The binder covers a patch of beta strands and adjoining loops on a cupin type-2 domain-containing protein, including a stretch rich in proline and lysine near the target's C-terminus. It is a helical minibinder of 77 residues that meets this surface with its second and third helices and the loop between them. All structures and outcomes here are computed predictions, and no binding has been measured.

Target sequence: MIVKKVAEEPLYENPHGVEAVNLYSHPNAVIIRLTLKPGESLRRHETPTDVAFYVLEGKGVVLIGDEKKEVEKDTLIESPADIVHCWYNESNEILRVLVIKAPKPTKPSNFLEPRKQ

Starting binder: STMDILRNFTDEELNELIAETERIMKEVEKLMKISAKTGDAENPEGSYPKLEYRYWKLHRLKDKALEVLDEHAAAQQ

Predicted starting complex, target first:
Amino acid sequence: MIVKKVAEEPLYENPHGVEAVNLYSHPNAVIIRLTLKPGESLRRHETPTDVAFYVLEGKGVVLIGDEKKEVEKDTLIESPADIVHCWYNESNEILRVLVIKAPKPTKPSNFLEPRKQ
Amino acid sequence: STMDILRNFTDEELNELIAETERIMKEVEKLMKISAKTGDAENPEGSYPKLEYRYWKLHRLKDKALEVLDEHAAAQQ
């Protein structure tokens, strides 16, 4: 039996600059817990695999493609592969989201930072 | 800052940096394909989150070098 307590797992540096813990990483899936402080956000990006988000705590604004919605605790959001998405914590409380990528990505996410002309 | 350092490079040096950065990014992509076949504890080439972050840092460096090239081109007009 493998048991992981999130408080005992190391944080890792990530493109979003938010608190991130890698909880599960096997060929079938990757599971990450993200914590966004008030005012924090996830960069616009595309993930090469299907993603499910599950809100563990707080509330946030999620954008998937052209769709925007405020979501709260105990809500699951599907984000299809190769569709641009991002998150905002516009509240005064922490936002915690479980990120499930299935299967484990074979290539990096595409971050949408345009070339300045 | 990184941008200030890059602004002191010639266009030739910036193009060489971009080419080398792209080569390393391709190596990281190969490592990510290997990483996808195992759990992170079993991956001798590094964990999925670390490889993704490394690739992203390289991509940012490339984008900054391209931005300086555009600034140099605009300044020559």

Each round alters the current lead, the best design so far, and is judged against it.

Problem. Binder Glu29, on helix 2, only grazes target Thr106 and Pro108. What does E29Y do?

Solution. Predicted binding is far weaker, and the starting design remains the lead. The variant has no reliable placement on the target, and glutamate's slight contacts do not explain so large a loss.

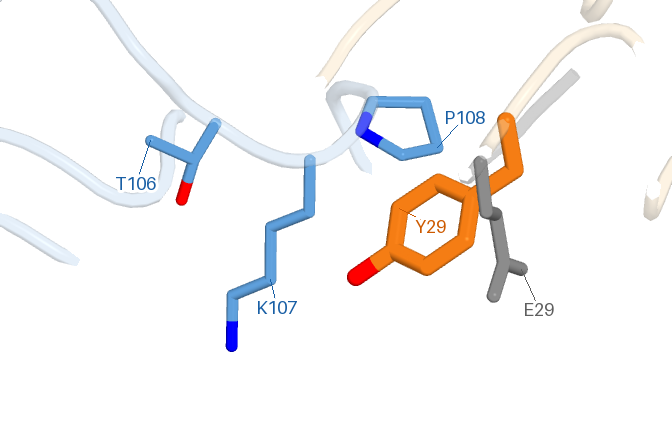
E29Y near target Thr106, Lys107 and Pro108, with the old side chain gray, the new one orange and target residues blue. These views use one predicted model apiece and draw its polar contacts as dashes; the discussion ignores those that don't recur across predictions.

Problem. Binder Met32, also on helix 2, rests against target Lys107 and Pro108. How does M32K fare?

Solution. It is predicted to impair binding severely and is dropped. No trustworthy complex emerges. Lysine plausibly fits poorly because it brings a positive charge to a nonpolar contact, right beside a target lysine.

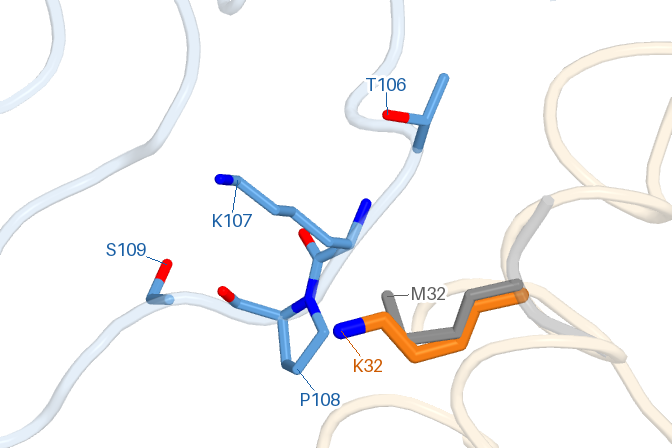
M32K laid onto the lead's pose, beside target Lys107 and Pro108.

Problem. Binder Tyr48, on helix 3, lies against target Val30, Lys104 and Pro105 and hydrogen-bonds to Lys101. What follows from Y48L?

Solution. Predicted binding is much weaker, so tyrosine stays. The variant's position is uncertain, but leucine is shorter and has no hydroxyl, so it probably sacrifices both packing and the hydrogen bond.

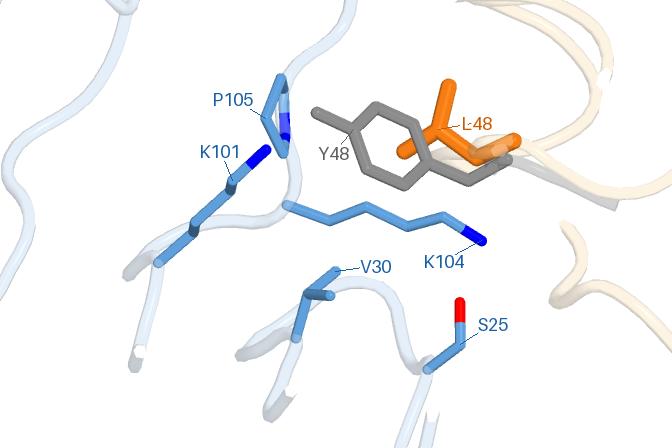
Y48L among target Val30, Lys101, Lys104 and Pro105.

Problem. On binder helix 3, Pro49 touches target Tyr12 and Asn22, while Glu67 has no lasting contact. What happens with P49H and E67W together?

Solution. The pair is predicted to impair binding greatly and is discarded. The binder cannot be placed with confidence. Histidine might crowd the target surface, but neither substitution can be blamed individually.

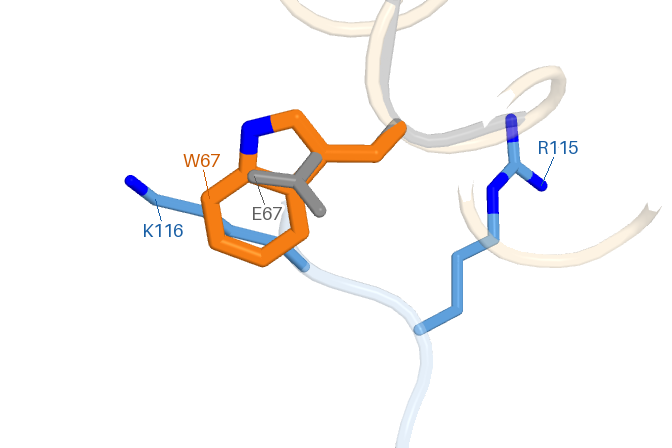
E67W laid onto the lead's pose, near target Arg115 and Lys116.

Problem. Binder Glu67 and Asp70, late in helix 3, both lack a stable partner on the target. What is the effect of E67S with D70R?

Solution. Predicted binding is about the same, and the lead stands. Neither new residue engages the target. Binder Asp63 no longer sits near the like charge of target Glu113, with no evident benefit.

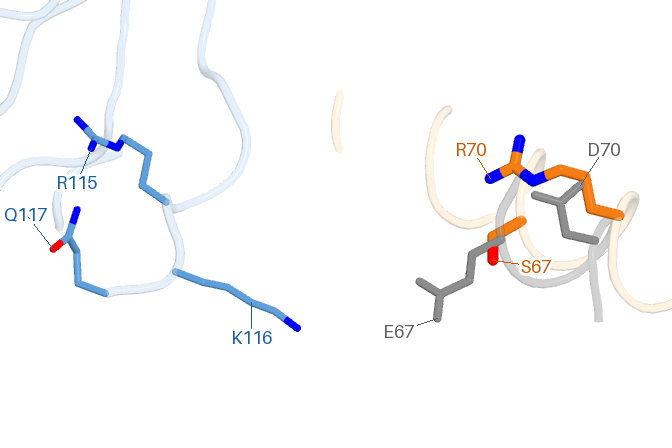
E67S and D70R near target Arg115, Lys116 and Gln117.

Problem. Binder Glu52, on helix 3, forms a salt bridge with target Lys101 and hydrogen-bonds to the backbone and side chain of Ser109. What does shortening it through E52D do?

Solution. Predicted binding is stronger, and E52D enters the lead. Aspartate keeps the bonds to Ser109 but loses the salt bridge. Elsewhere, binder Glu29 settles against target Pro108, and binder Asp63 is no longer close to target Glu113. The shorter side chain may let the binder sit more snugly against the loop carrying Ser109.

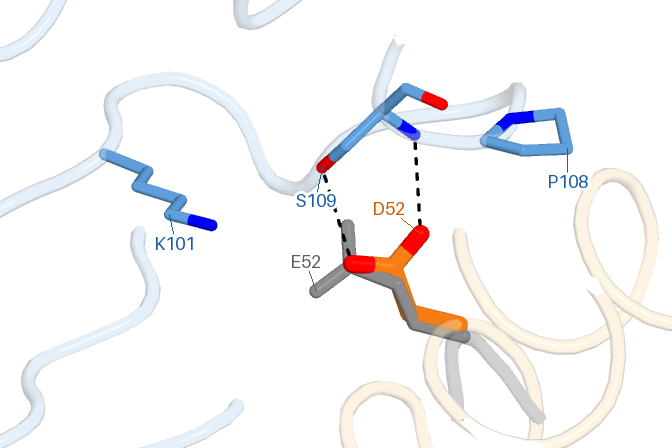
E52D beside target Lys101, Pro108 and Ser109.

Problem. Binder Lys33, on helix 2, brushes target Thr106. Binder Tyr53, on helix 3, covers target Glu13, Asn14 and Pro15 and hydrogen-bonds to Glu13. How do K33H and Y53H fare together?

Solution. Predicted binding becomes far weaker, and neither is kept. No dependable arrangement results. A smaller ring at position 53 may cover the target loop poorly, though this round cannot separate the substitutions.

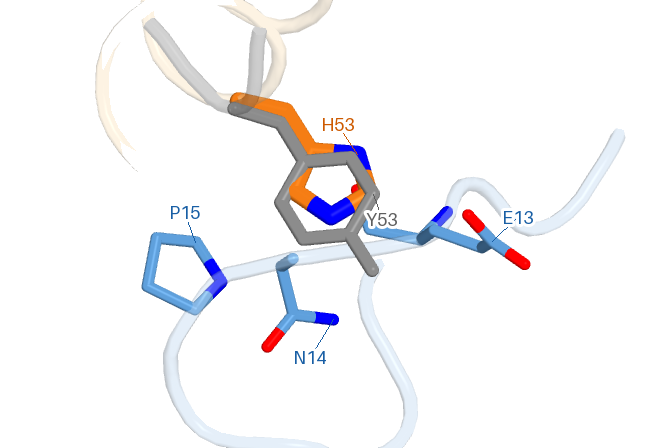
Y53H beside target Glu13, Asn14 and Pro15.

Problem. Binder Pro49 still sits against target Tyr12 and Asn22. What comes of P49V?

Solution. It is predicted to improve binding and is carried forward. Valine keeps both contacts and also reaches Ile32 on a target strand, although binder Tyr53 loses its hydrogen bond to target Glu13. A compact, branched hydrocarbon probably fills this space better than proline does.

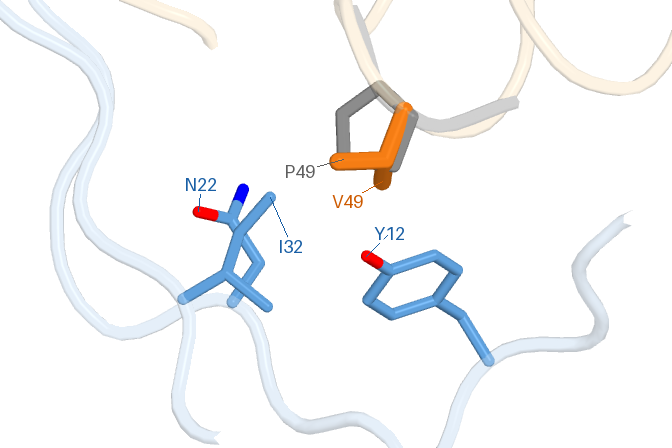
P49V among target Tyr12, Asn22 and Ile32.

Problem. Binder Ala36, on helix 2, contacts target Thr106, and binder Glu67 now just reaches target Lys116. What do A36Q and E67Y do?

Solution. Together they are predicted to impair binding, so the lead is unchanged. Gln36 touches target Lys104 and Thr106 and hydrogen-bonds to the backbone of Pro27, while Tyr67 finds no steady partner. The added contacts do not explain the loss, which could come from either substitution.

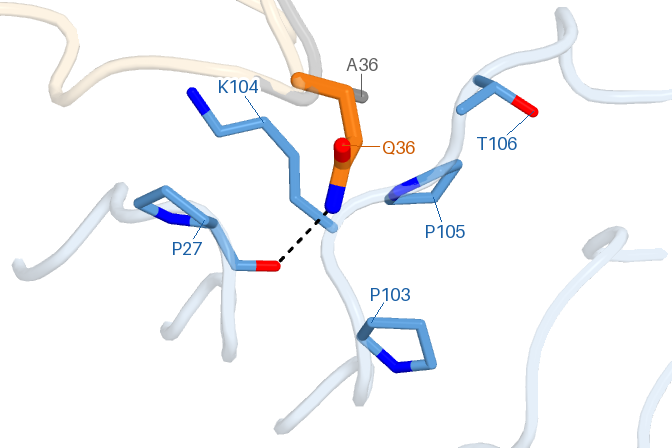
A36Q near target Pro27, Lys104 and Thr106.

Problem. Binder Tyr53 now lies across target Glu13, Asn14 and Pro15 without a hydrogen bond. What does Y53H do alone?

Solution. Predicted binding is far weaker, and tyrosine is retained. The variant has no convincing docked position. Since the hydrogen bond is already absent, tyrosine's value likely lies in its broad ring. This substitution could also suffice to explain the loss seen alongside K33H.

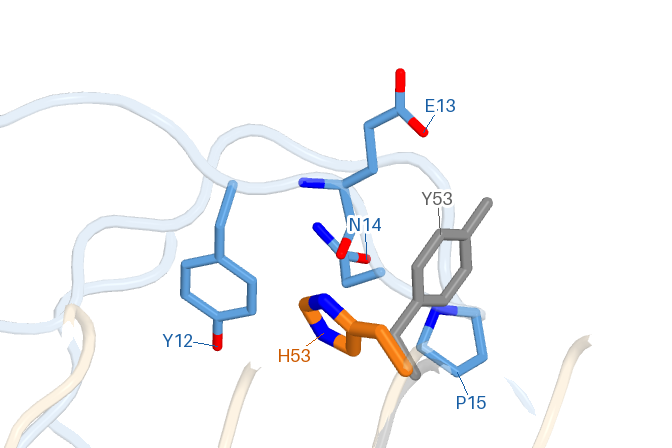
Y53H laid onto the lead's pose, near target Tyr12, Glu13, Asn14 and Pro15.

Problem. Binder Met32 leans on target Lys107 and Pro108. How does an aromatic replacement, M32Y, compare?

Solution. Predicted binding is weaker, so methionine stays. Tyrosine preserves those contacts and adds target Thr106. Its polar hydroxyl or rigid shape may cost more than the extra contact returns.

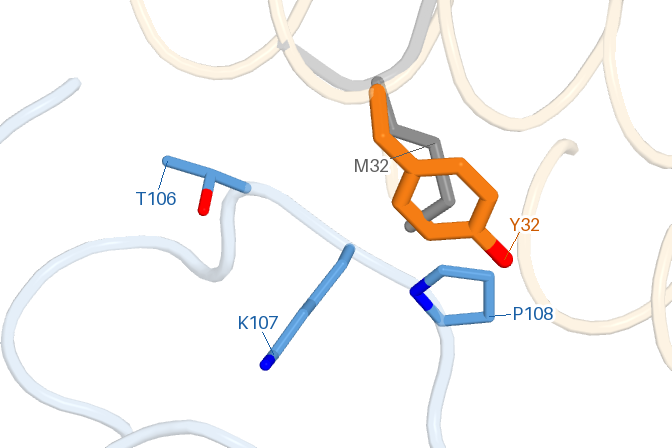
M32Y beside target Thr106, Lys107 and Pro108.

Problem. Binder Leu66, on helix 3, makes no consistent contact with the target. What does L66R change?

Solution. Predicted binding is essentially unchanged, and the substitution is not adopted. Arginine finds no partner either, which probably explains why the new charge matters so little.

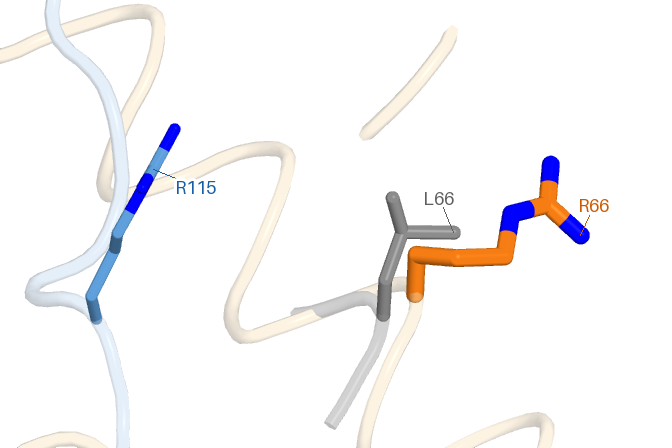
L66R near target Arg115.

Problem. M32S puts a small polar side chain where binder Met32 meets target Lys107 and Pro108. What is the result?

Solution. It is predicted to impair binding sharply and is set aside. Serine still touches both residues, and binder Lys33 gains a backbone hydrogen bond with target Thr106, but binder Glu29 loses contact with Pro108. Serine presumably buries much less nonpolar surface than methionine, even with the same neighbours.

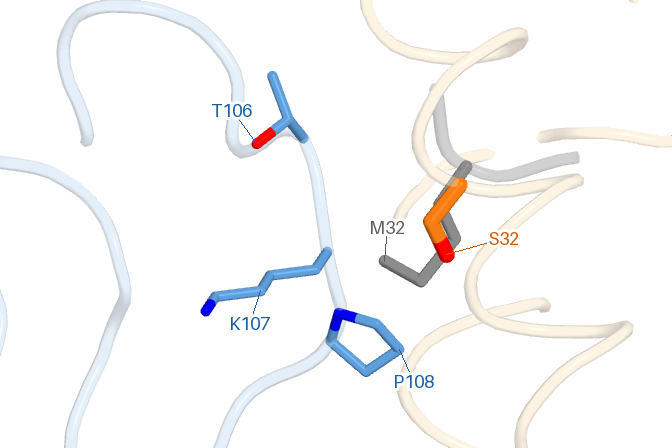
M32S beside target Thr106, Lys107 and Pro108.

Problem. Gly39, in the binder's loop, skims target Ser25, His26, Pro27 and Lys104, while binder Glu67 lightly touches target Lys116. What follows from G39V with E67D?

Solution. Predicted binding is stronger, and both join the current lead. Val39 rests on target His26, and Asp67 forms a salt bridge with target Arg115. Binder Trp56 and Asp63 also pick up packing against target Arg43 and Arg115, respectively. Added nonpolar contact and charge pairing could each help, but their shares are unknown.

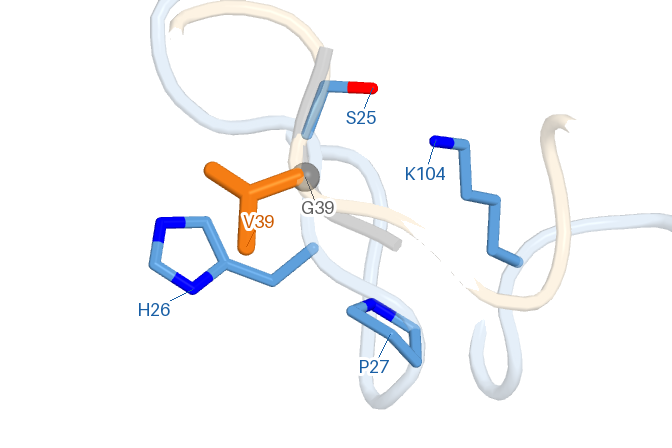
G39V among target Ser25, His26, Pro27 and Lys104.

Problem. Binder Gly46, in the loop before helix 3, has only a glancing contact with target Lys104. How does G46L fare?

Solution. The substitution is predicted to improve binding and is kept. Leucine has no persistent contact with the target, so the interface offers no explanation. Replacing a flexible glycine may steady the binder's own loop.

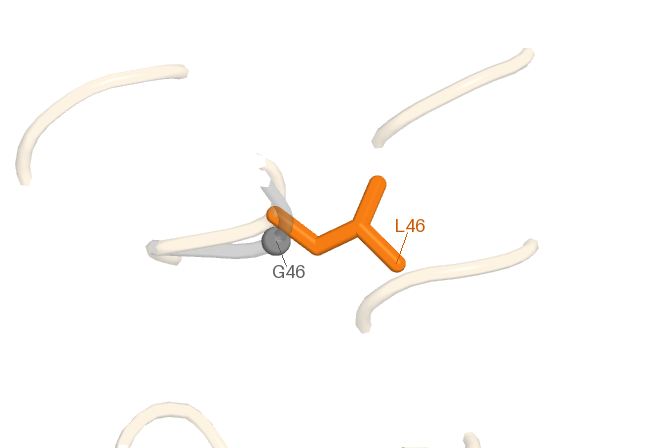
G46L, with no target residue close enough to be drawn.

Problem. Binder Tyr48 now contacts target Val30, Lys101 and Pro105 and hydrogen-bonds to Lys101. Binder Tyr55, on the same helix, lies against target Pro108. What do Y48F and Y55I do?

Solution. With this pair, predicted binding is weaker, and both tyrosines stay. Phe48 keeps the packing but loses the hydrogen bond, and Ile55 still touches Pro108. The missing bond is a plausible cause, though losing the ring at position 55 may also matter.

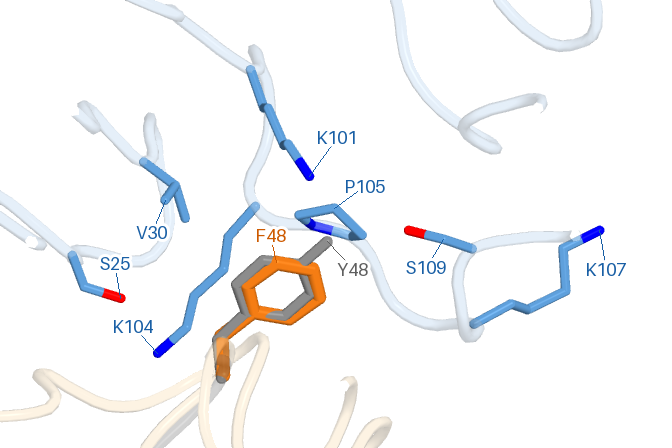
Y48F among target Val30, Lys101 and Pro105.

Problem. Binder Met32 adjoins target Lys107 and Pro108, and Thr38, in the binder's loop, hydrogen-bonds through its backbone to target Lys104. What is the effect of M32F with T38V?

Solution. Predicted binding holds about level, and the lead is not replaced. Phe32 adds contact with target Thr106, Val38 keeps the backbone bond, and binder Leu66 gains a backbone hydrogen bond to target Arg115. Position 32 seems to tolerate a nonpolar ring, unless the two substitutions offset each other.

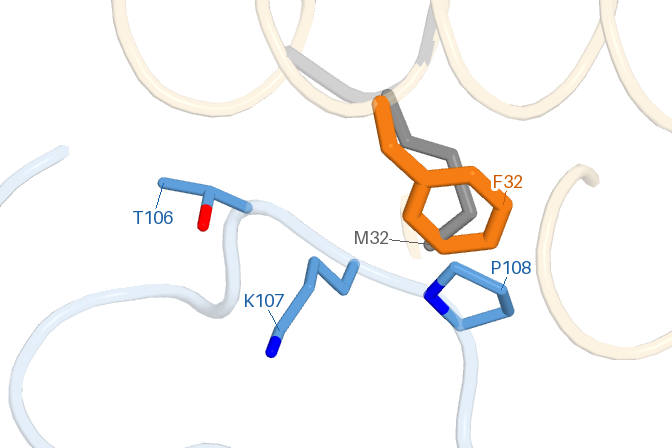
M32F beside target Thr106, Lys107 and Pro108.

The best design overall carries G39V, G46L, P49V, E52D and E67D. Its predicted binding is far stronger than that of the start, and its interface is modelled with confidence.

Final binder: STMDILRNFTDEELNELIAETERIMKEVEKLMKISAKTVDAENPELSYVKLDYRYWKLHRLKDKALDVLDEHAAAQQ

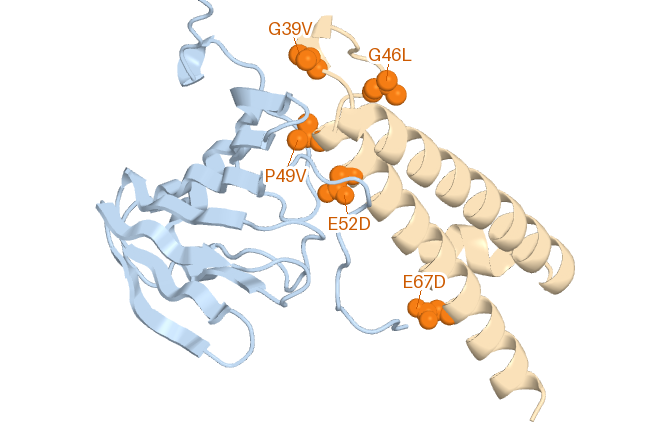
The whole final complex, with the target pale blue, the binder pale orange and side chains that differ from the start as orange spheres.

Against this target, the predictions favor a binder that packs closely on both the strands and the loops. At the centre, they favor tyrosine at binder position 48, reaching target Val30, Pro105 and Lys101, valine at 49 against target Tyr12 and Ile32, and a short aspartate at 52 bonding to target Ser109. The target's loop prolines appear to want substantial nonpolar cover, from tyrosine at binder position 53 on Pro15 and from methionine, or perhaps phenylalanine, at 32 on Pro108. Binder Tyr55 and Trp56 add to that cover, and binder Asp40 pairs with target Lys104, though none of these three is tested alone.

At the edges, the predictions favor binder Val39 and Asp67 as a pair, facing target His26 and Arg115, along with leucine at loop position 46. They disfavor lysine, serine or tyrosine at binder position 32, leucine at 48, histidine at 53 and tyrosine at 29. Extra contacts alone do not ensure stronger predicted binding, since the size and polarity of each side chain also seem to matter.